# Designing an antibody Fv against a phage ABA sandwich domain-containing protein

Target sequence: MSNLDRDEWVATAVMDIMGWSWSYRFHPRELIADAWRVLEKLRGKWFVRIADFGRHGWGVELVSETAAIPYVSVTRETVREAICLAALIAVLTGEAED

Starting Fv, with each chain numbered sequentially: VH: QVQLVQSGAEVVKPGASVKVSCKASGYNFTRHFMHWVRQAPGQGLEWIGSILPVIGNANYAQKFQGRATLTVDTSISTAYMELSRLRSDDTAVYYCTRPKGKSIYYLAVWGKGTTVTVSS VL: DIVMTQTPLSLSVTPGQPASISCKSSQSLYPFFNPNGISWYLQKPGQSPQSLIYKVSNRVSGVPDRFSGSGSGTDFTLKISRVEAEDVGVYYCGQNNALTATFGSGTKVEIK

Backbone model:
């Protein structure tokens, strides 16, 4: 998996968007409107908390409606990156067994 | 059955680096966080960091930021922990450990540990 | 960073008597949804740690019911109602989310 495919991971794993079309229309690490679409996809399964830590970056926490602690908590330099990473972790580990 | 098999004991000099491996089996390696924890002789457990293999995202305790490096090789289901600029107080048993599946309320599976001795 | 403080650091117990271990976090484990996500581990001599209690009070499968956990906010307790010889070792409280984990300093439990 190359770094150039990171938006593709969000498009396919989180948003269920078909491969080639994401490259023209969906850039959630670059565009806040697209990052917001990622948040909207997560609603209904996770509660989302976003915090601005100033020079320390942006925090995003995802908490399951049935769980009592944060399922995912990440901090990144931009809110767009924090949203994308948190979403990827939630979806990719949310299907894990045992 | 889920297993974590760690590499053998290491004796290294101060100032050198060490790379410990942890080979996973019996589960989907790419979709579970792998954590690293160490324990100095007679001391408590100390969290080093974690990595999610599918995306290669690593997170570190502040104490280890800049010295520890976590990597994976997904083709052989193996996680690695490298610690640089070793000091005598880095002598410890190093564990890989994995949280329970979807609910990550505790670290459920532990390797047997790799003893690293930093000898001056 | 969250700091977990355990007391006592060591405990010498007559067989069959109760033992109690305290764990205090430097801040509430909530900021969003507040069930205190503390876990308890036992490391027997010469072994890797093993899980005893998760989510404050839930016993891991196979853990005897003489082990119980309680607490809320920043204060948590592990109780052993009747200490047995096989309970000897070092007990750790811990908390973690997907990305990070933090452990208490440990409590060594011995038989008198």
């Amino acid at each position: 998996m190359s770094n150039l495919d990171r938006d593709e991971w969000v498009a396919t794993a989180v948003m269920d968007i078909m491969g080639w079309s994401w490259s023209y229309r969906f850039h959630p690490r670059e565009l806040i409107a697209d990052a917001w679409r990622v948040l909207e996809k997560l609603r209904g399964k996770w509660f989302v908390r976003i915090a601005d830590f100033g020079r320390h970056g942006w925090g995003v926490e995802l908490v399951s409606e049935t769980a009592a602690i944060p399922y995912v908590s990440v901090t990144r330099e931009t809110v767009r990156e924090a949203i994308c990473l948190a979403a990827l972790i939630a979806v990719l580990t949310g299907e894990a067994e045992d | 059955q889920v297993q974590l098999v760690q590499s053998g004991a290491e004796v290294v000099k101060p100032g050198a680096s060490v790379k410990v491996s942890c080979k996973a089996s019996g589960y989907n390696f790419t979709r579970h966080f792998m954590h690293w924890v160490r324990q100095a002789p007679g001391q408590g457990l100390e969290w080093i960091g974690s990595i999610l293999p599918v995306i290669g995202n690593a997170n570190y305790a502040q104490k280890f930021q800049g010295r520890a490096t976590l990597t994976v090789d997904t083709s052989i289901s193996t996680a690695y922990m490298e610690l640089s600029r070793l000091r005598s107080d880095d002598t410890a048993v190093y564990y890989c450990t994995r949280p329970k599946g979807k609910s990550i309320y505790y670290l459920a599976v532990w390797g047997k540990g790799t003893t690293v001795t930093v000898s001056s | 960073d969250i700091v977990m403080t355990q007391t006592p650091l060591s405990l010498s117990v007559t067989p069959g008597q109760p033992a109690s271990i305290s764990c205090k976090s430097s801040q509430s484990l909530y900021p969003f949804f507040n069930p205190n996500g503390i876990s308890w581990y036992l490391q027997k001599p010469g072994q890797s740690p093993q899980s005893l209690i998760y989510k404050v009070s839930n016993r891991v499968s196979g853990v005897p019911d003489r082990f119980s956990g309680s607490g809320s906010g920043t204060d948590f307790t592990l109780k052993i109602s009747r200490v047995e010889a096989e309970d000897v070792g070092v007990y750790y409280c811990g908390q973690n989310n997907a990305l990070t984990a933090t452990f208490g300093s440990g409590t060594k439990v011995e038989i008198k």

All structures and outcomes here are model predictions, not experimental results.

## Round 1: heavy-chain F33->N, light-chain F32->Y

The starting design, our first template, has no reliable pose and thus no assignable contacts. What happens when a CDR-H1 phenylalanine becomes a small amide and a CDR-L1 phenylalanine gains a hydroxyl?

Predicted binding is reduced, and the template stays. The pose remains uncertain, leaving the cause open.

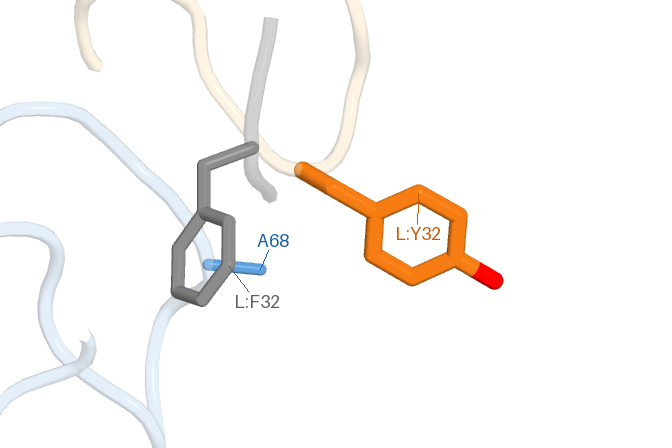
Light-chain F32->Y near target A68, with the old side chain gray, the new one orange and the target blue. These views use one predicted model apiece and draw its polar contacts as dashes; a bond that most other predictions lack is treated as absent in the text.

## Round 2: heavy-chain I55->E, R98->N

How does the still unplaced Fv respond to an acid replacing isoleucine in CDR-H2 and a neutral amide replacing arginine in CDR-H3?

The pair is expected to reduce affinity and is dropped. Both mutations make the binder more negative, but no dependable pose links that to the result.

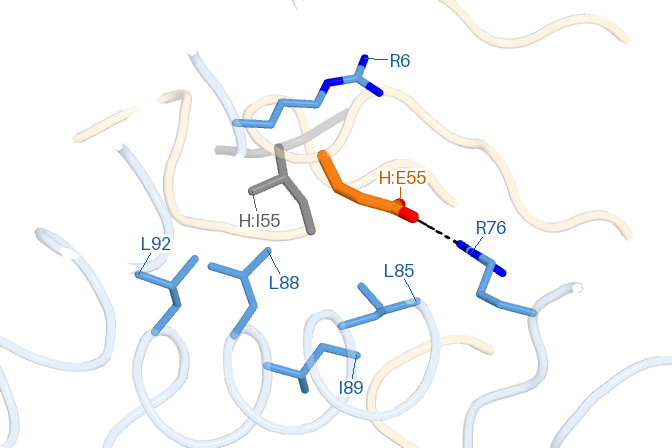
Heavy-chain I55->E with target R6, R76, L85, L88, I89 and L92.

## Round 3: heavy-chain K102->Y, I104->T

Neither CDR-H3 residue has a known partner. What comes of trading a charge for a ring, and a hydrophobe for a small polar group?

Predicted binding is essentially unchanged. No trustworthy pose emerges, and the template stands.

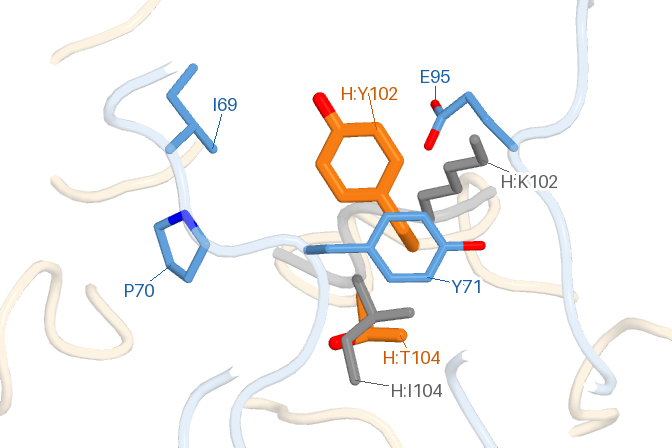
Heavy-chain K102->Y and I104->T with target I69, P70, Y71 and E95.

## Round 4: heavy-chain G101->L, light-chain P35->S

What if CDR-H3 loses a flexible glycine and CDR-L1 a rigid proline, both without established contacts?

Predicted binding stays about level, so neither mutation is kept. Heavy-chain L101 now lies against target A96, E97 and D98, hydrogen-bonding to D98 through its backbone, while light-chain S35 finds no stable partner. A leucine probably gains little from such an acidic tail.

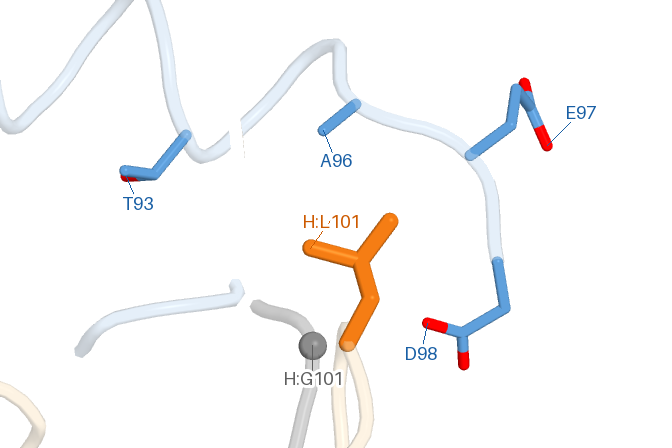
Heavy-chain G101->L with target T93, A96, E97 and D98.

## Round 5: heavy-chain R31->M, L52->Q

With the template's contacts still unknown, what follows from removing a charge in CDR-H1 and making a CDR-H2 leucine polar?

Predicted binding falls, and both mutations are discarded. No reliable pose is available to explain why.

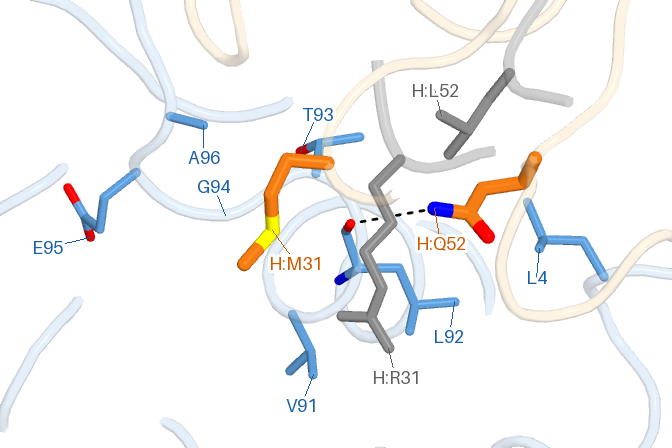
Heavy-chain R31->M and L52->Q with target L4 and V91 through A96.

## Round 6: heavy-chain R31->S, K102->W

How do serine in CDR-H1 and tryptophan in CDR-H3 compare with these basic residues, whose partners are undefined?

They are expected to reduce affinity and are set aside. The pose stays unresolved, though both rounds that remove heavy-chain R31 fare worse, suggesting that its charge is useful.

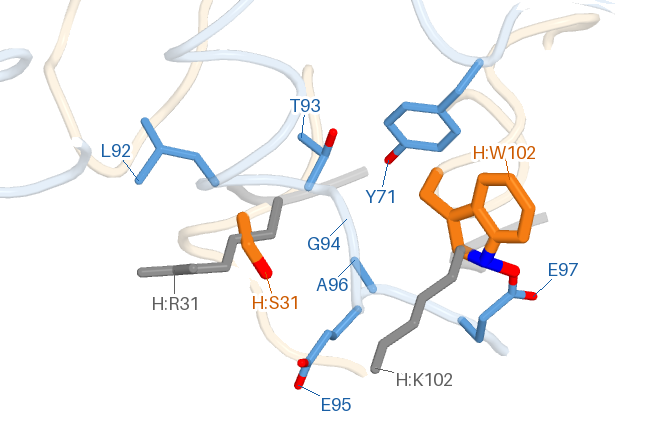
Heavy-chain R31->S and K102->W with target Y71 and L92 through E97.

## Round 7: light-chain L29->H, F33->Y

What is the effect of more polar side chains at these CDR-L1 positions, neither yet placed on the target?

Predicted binding is improved, and this variant becomes the template. The Fv now has a credible pose, yet light-chain H29 only grazes target F53 and light-chain Y33 makes no lasting contact. The benefit may be indirect, perhaps through loop shape.

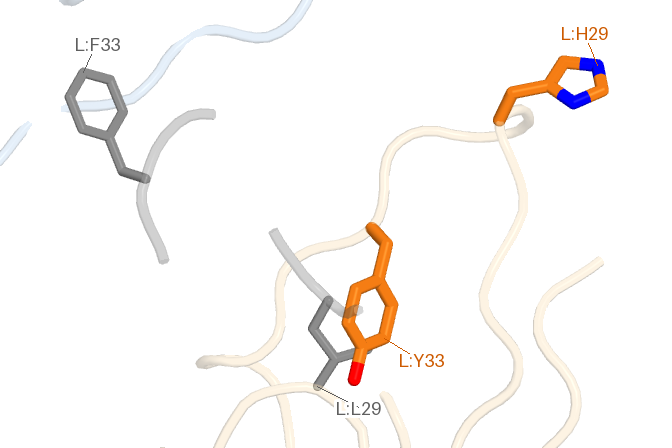
Light-chain L29->H and F33->Y, with no target residue close enough to draw.

## Round 8: heavy-chain I55->V, light-chain H29->W

Heavy-chain I55 brushes target M1, R6, L85, I89 and L92, and light-chain H29 brushes target F53. What does shrinking the first and enlarging the second do?

Predicted binding is reduced, so the template holds. The pose becomes uncertain again. Valine may fall short of the hydrophobic surface, or tryptophan may crowd its loop.

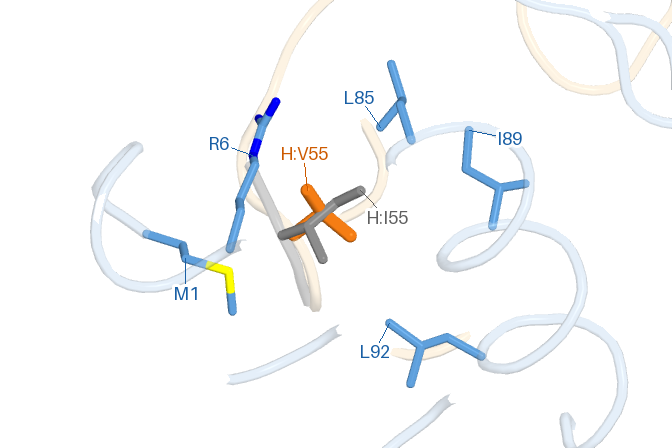
Heavy-chain I55->V with target M1, R6, L85, I89 and L92.

## Round 9: heavy-chain N57->D, light-chain V56->I

Heavy-chain N57 hydrogen-bonds to target R76, while light-chain V56 in CDR-L2 has no consistent contact. What happens when the amide becomes an acid and the valine grows?

These mutations are expected to enhance affinity, and both enter the template. Heavy-chain D57 forms salt bridges with target R6 and R76 and rests against L85. Light-chain I56 stays out of steady contact, and light-chain Y33 gains a backbone hydrogen bond to target Y71. Charge pairing is the likeliest reason, although it is not tested alone.

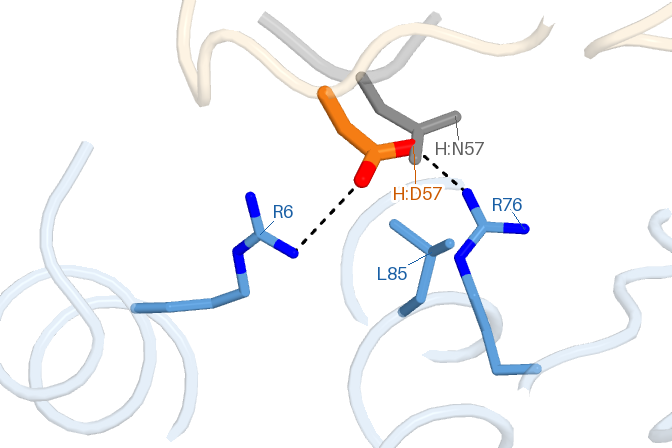
Heavy-chain N57->D with target R6, R76 and L85.

## Round 10: heavy-chain K100->H, light-chain F32->N

Heavy-chain K100 just reaches target D98, and light-chain F32 covers target strand residues R49, A51, F53, G59, V60 and E61. How do histidine and asparagine fare here?

Predicted binding is sharply reduced, and the variant is dropped. Heavy-chain H100 sits against target D98, but light-chain N32 leaves the sheet and the pose shifts. Heavy-chain V54 loses target W9, and heavy-chain D57 loses target R76 and L85. New contacts with target T93 and V72 do not compensate. The phenyl ring probably anchors the Fv.

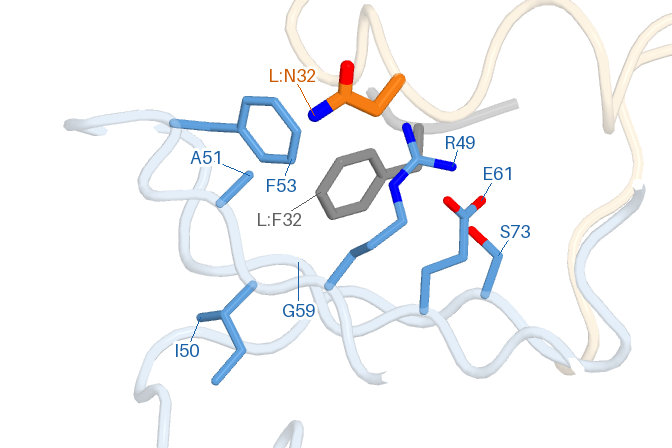
Light-chain F32->N with target R49, I50, A51, F53, G59, E61 and S73.

## Round 11: heavy-chain V54->I, light-chain Y30->Q

Heavy-chain V54 contacts target W9 and L92, while light-chain Y30 lies against target F53, H56 and T75. What results from a larger hydrophobe and a flexible amide?

Predicted binding declines, leaving the template as it is. Heavy-chain I54 keeps only target W9, though neighboring I55 picks up target L85 and L92. Light-chain Q30 merely skims target F53 and T75. Heavy-chain F33 loses target T93, and light-chain Y33 its bond to target Y71. Lost aromatic packing plausibly contributes.

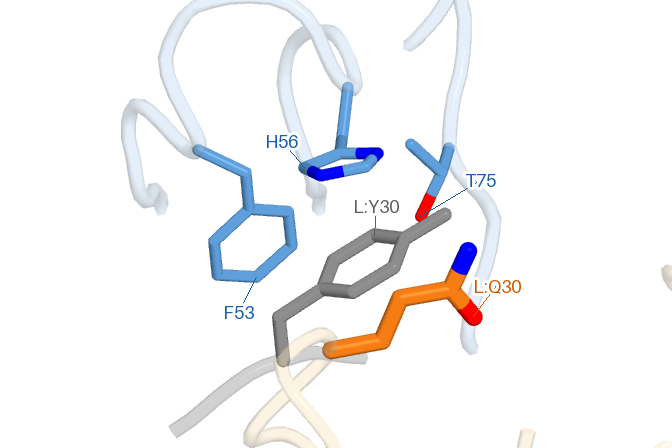
Light-chain Y30->Q with target F53, H56 and T75.

## Round 12: heavy-chain H32->K, G56->R

Heavy-chain H32 touches target A96 and hydrogen-bonds to the backbone of target E97, whereas heavy-chain G56 has no regular partner. What do long, basic side chains do here?

Predicted binding is improved, and both are carried forward. Heavy-chain K32 retains target A96 and forms a salt bridge with D98. Heavy-chain R56 hydrogen-bonds to target S2, and light-chain F32 adds target S73. Lysine seems well matched to the acidic tail, but either mutation could supply the gain.

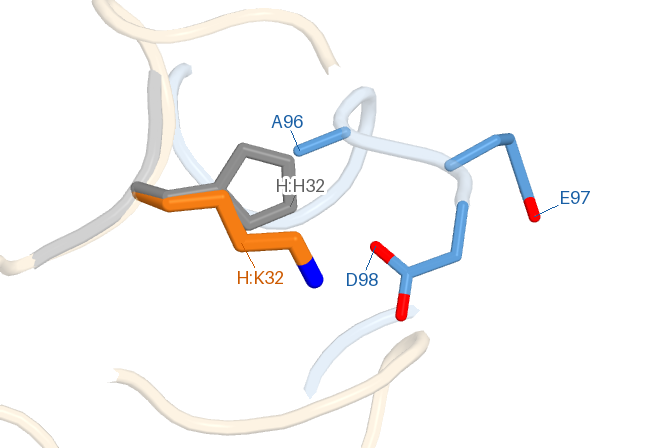
Heavy-chain H32->K with target A96, E97 and D98.

## Round 13: heavy-chain R56->G, light-chain N34->S

Heavy-chain R56 bonds to target S2, and light-chain N34 rests on target Y71. What follows from shortening both?

The pair is expected to reduce affinity greatly and is not kept. Light-chain S34 still meets target Y71, but the bond to target S2 disappears and heavy-chain I55 loses target L88. Arginine may help seat CDR-H2, though these contacts hardly explain so large a drop.

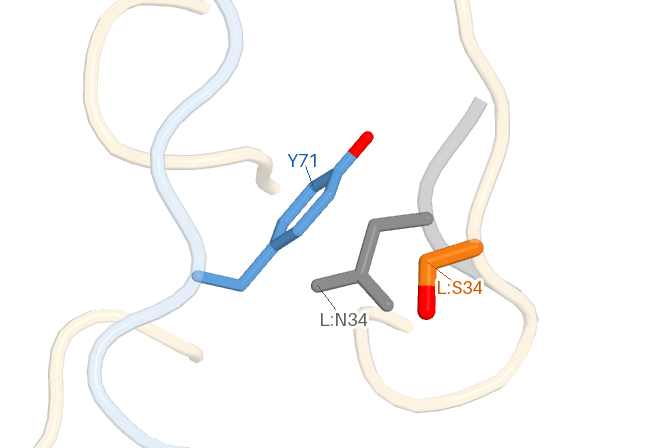
Light-chain N34->S with target Y71.

## Round 14: heavy-chain S103->E, I104->S

In CDR-H3, S103 has no persistent contact, while I104 packs against target I69 and Y71. What if the first becomes acidic and the second small and polar?

Predicted binding is improved, making this the template. Heavy-chain E103 meets target A67, and heavy-chain S104 lacks a steady partner. Heavy-chain K102 gains hydrogen bonds to the backbones of target Y71 and G94, and heavy-chain K100 settles against target D98. Heavy-chain Y105 loses target P70, and light-chain F32 loses target S73. The loop apparently trades some packing for better hydrogen bonding.

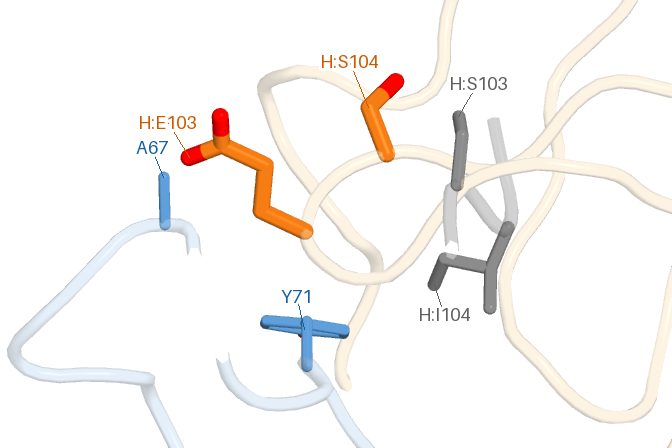
Heavy-chain S103->E and I104->S with target A67 and Y71.

## Round 15: heavy-chain F33->I, D57->N

Heavy-chain F33 contacts target I89, while heavy-chain D57 pairs with target R6 and R76 and touches L85. How does the Fv respond without that ring and that charge?

Predicted binding is reduced, and the template is retained. Heavy-chain I33 loses its contact, heavy-chain N57 keeps only target L85, and heavy-chain K100 slips off target D98. The missing salt bridges and lost packing could both matter.

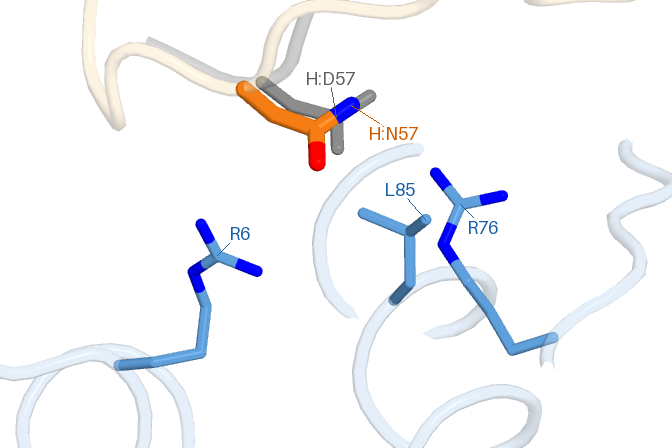
Heavy-chain D57->N with target R6, R76 and L85.

## Round 16: light-chain Y30->M, L99->Y

Light-chain Y30 touches target F53 and H56, and light-chain L99 in CDR-L3 touches target V74 and I89. What happens when one position loses a ring and the other gains one?

The mutations are expected to reduce affinity, so neither is adopted. Light-chain M30 keeps both partners. Light-chain Y99 holds target V74 and bonds to the T75 backbone but loses I89. Links also break from heavy-chain R31 to target E95, heavy-chain K102 to target Y71, and light-chain N97 to target S73. The bulkier tyrosine may nudge the interface out of register.

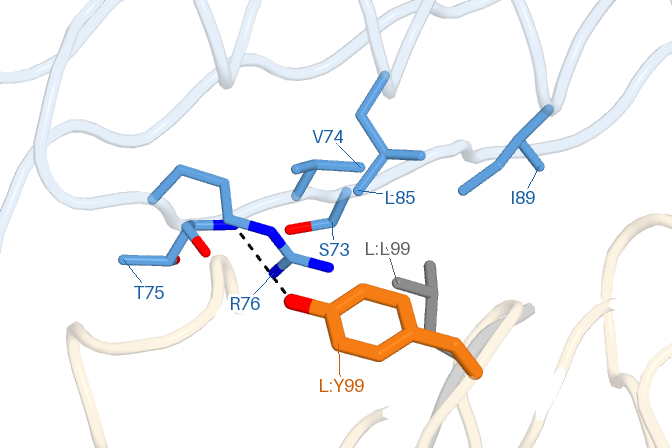
Light-chain L99->Y with target S73, V74, T75, R76, L85 and I89.

## Round 17: heavy-chain F33->V, D57->E

Heavy-chain F33 rests on target I89, and heavy-chain D57 engages target R6, R76 and L85. How do a smaller hydrophobe and a longer acid compare?

Predicted binding weakens, and the template stays. Heavy-chain E57 preserves the aspartate's contacts, but heavy-chain V33 has no stable partner. Light-chain N97 gains packing on target Y71, while heavy-chain K102 and light-chain Y33 lose their backbone bonds to it. Heavy-chain R31 also loses target E95. Every replacement of heavy-chain F33 accompanies a decline, suggesting that its ring matters, though it is never mutated alone.

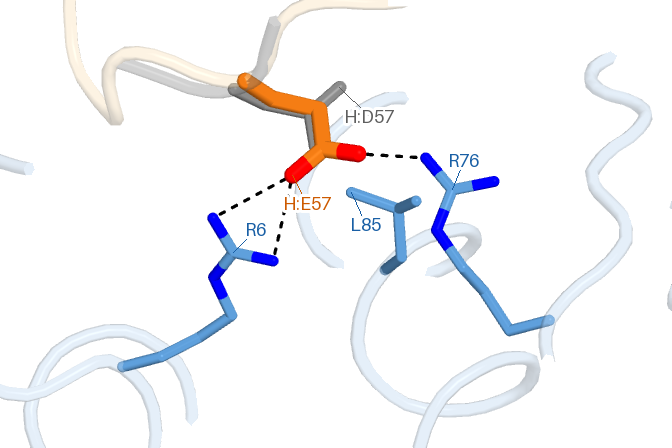
Heavy-chain D57->E with target R6, R76 and L85.

## The resulting design

The best design comes from round 14, with a confident interface and far better predicted binding than the start. It carries heavy-chain H32->K, G56->R, N57->D, S103->E and I104->S, plus light-chain L29->H, F33->Y and V56->I.

Final sequence: VH: QVQLVQSGAEVVKPGASVKVSCKASGYNFTRKFMHWVRQAPGQGLEWIGSILPVIRDANYAQKFQGRATLTVDTSISTAYMELSRLRSDDTAVYYCTRPKGKESYYLAVWGKGTTVTVSS VL: DIVMTQTPLSLSVTPGQPASISCKSSQSHYPFYNPNGISWYLQKPGQSPQSLIYKISNRVSGVPDRFSGSGSGTDFTLKISRVEAEDVGVYYCGQNNALTATFGSGTKVEIK

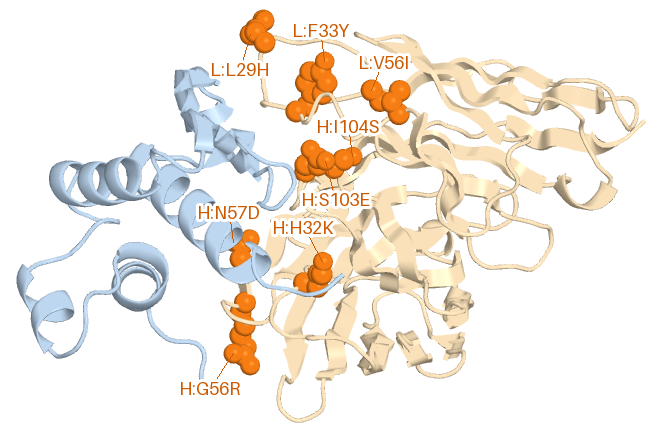
The whole final complex, with the target pale blue, the binder pale orange and mutated side chains as orange spheres.

## What this target wants

The predictions favor matched charges: an acid at heavy-chain 57 for target R6 and R76, and bases at heavy-chain 31 and 32 for target E95 and D98.

They also favor hydrophobic cover. Light-chain F32 and Y30 supply rings for the sheet around target F53. Heavy-chain F33, L52, V54 and I55, with light-chain L99, cover helical target residues W9, L88, I89, L92 and T93. Hydrogen bonds from heavy-chain K102 and Y105 and light-chain Y33 hold target Y71, with a small serine at heavy-chain 104 in the favored loop.

Since mutations come in pairs, individual blame is inferred. Still, the predictions argue against removing the interface rings, especially light-chain F32, neutralizing heavy-chain R31 or D57, enlarging light-chain L99, or shortening heavy-chain R56 and light-chain N34 together.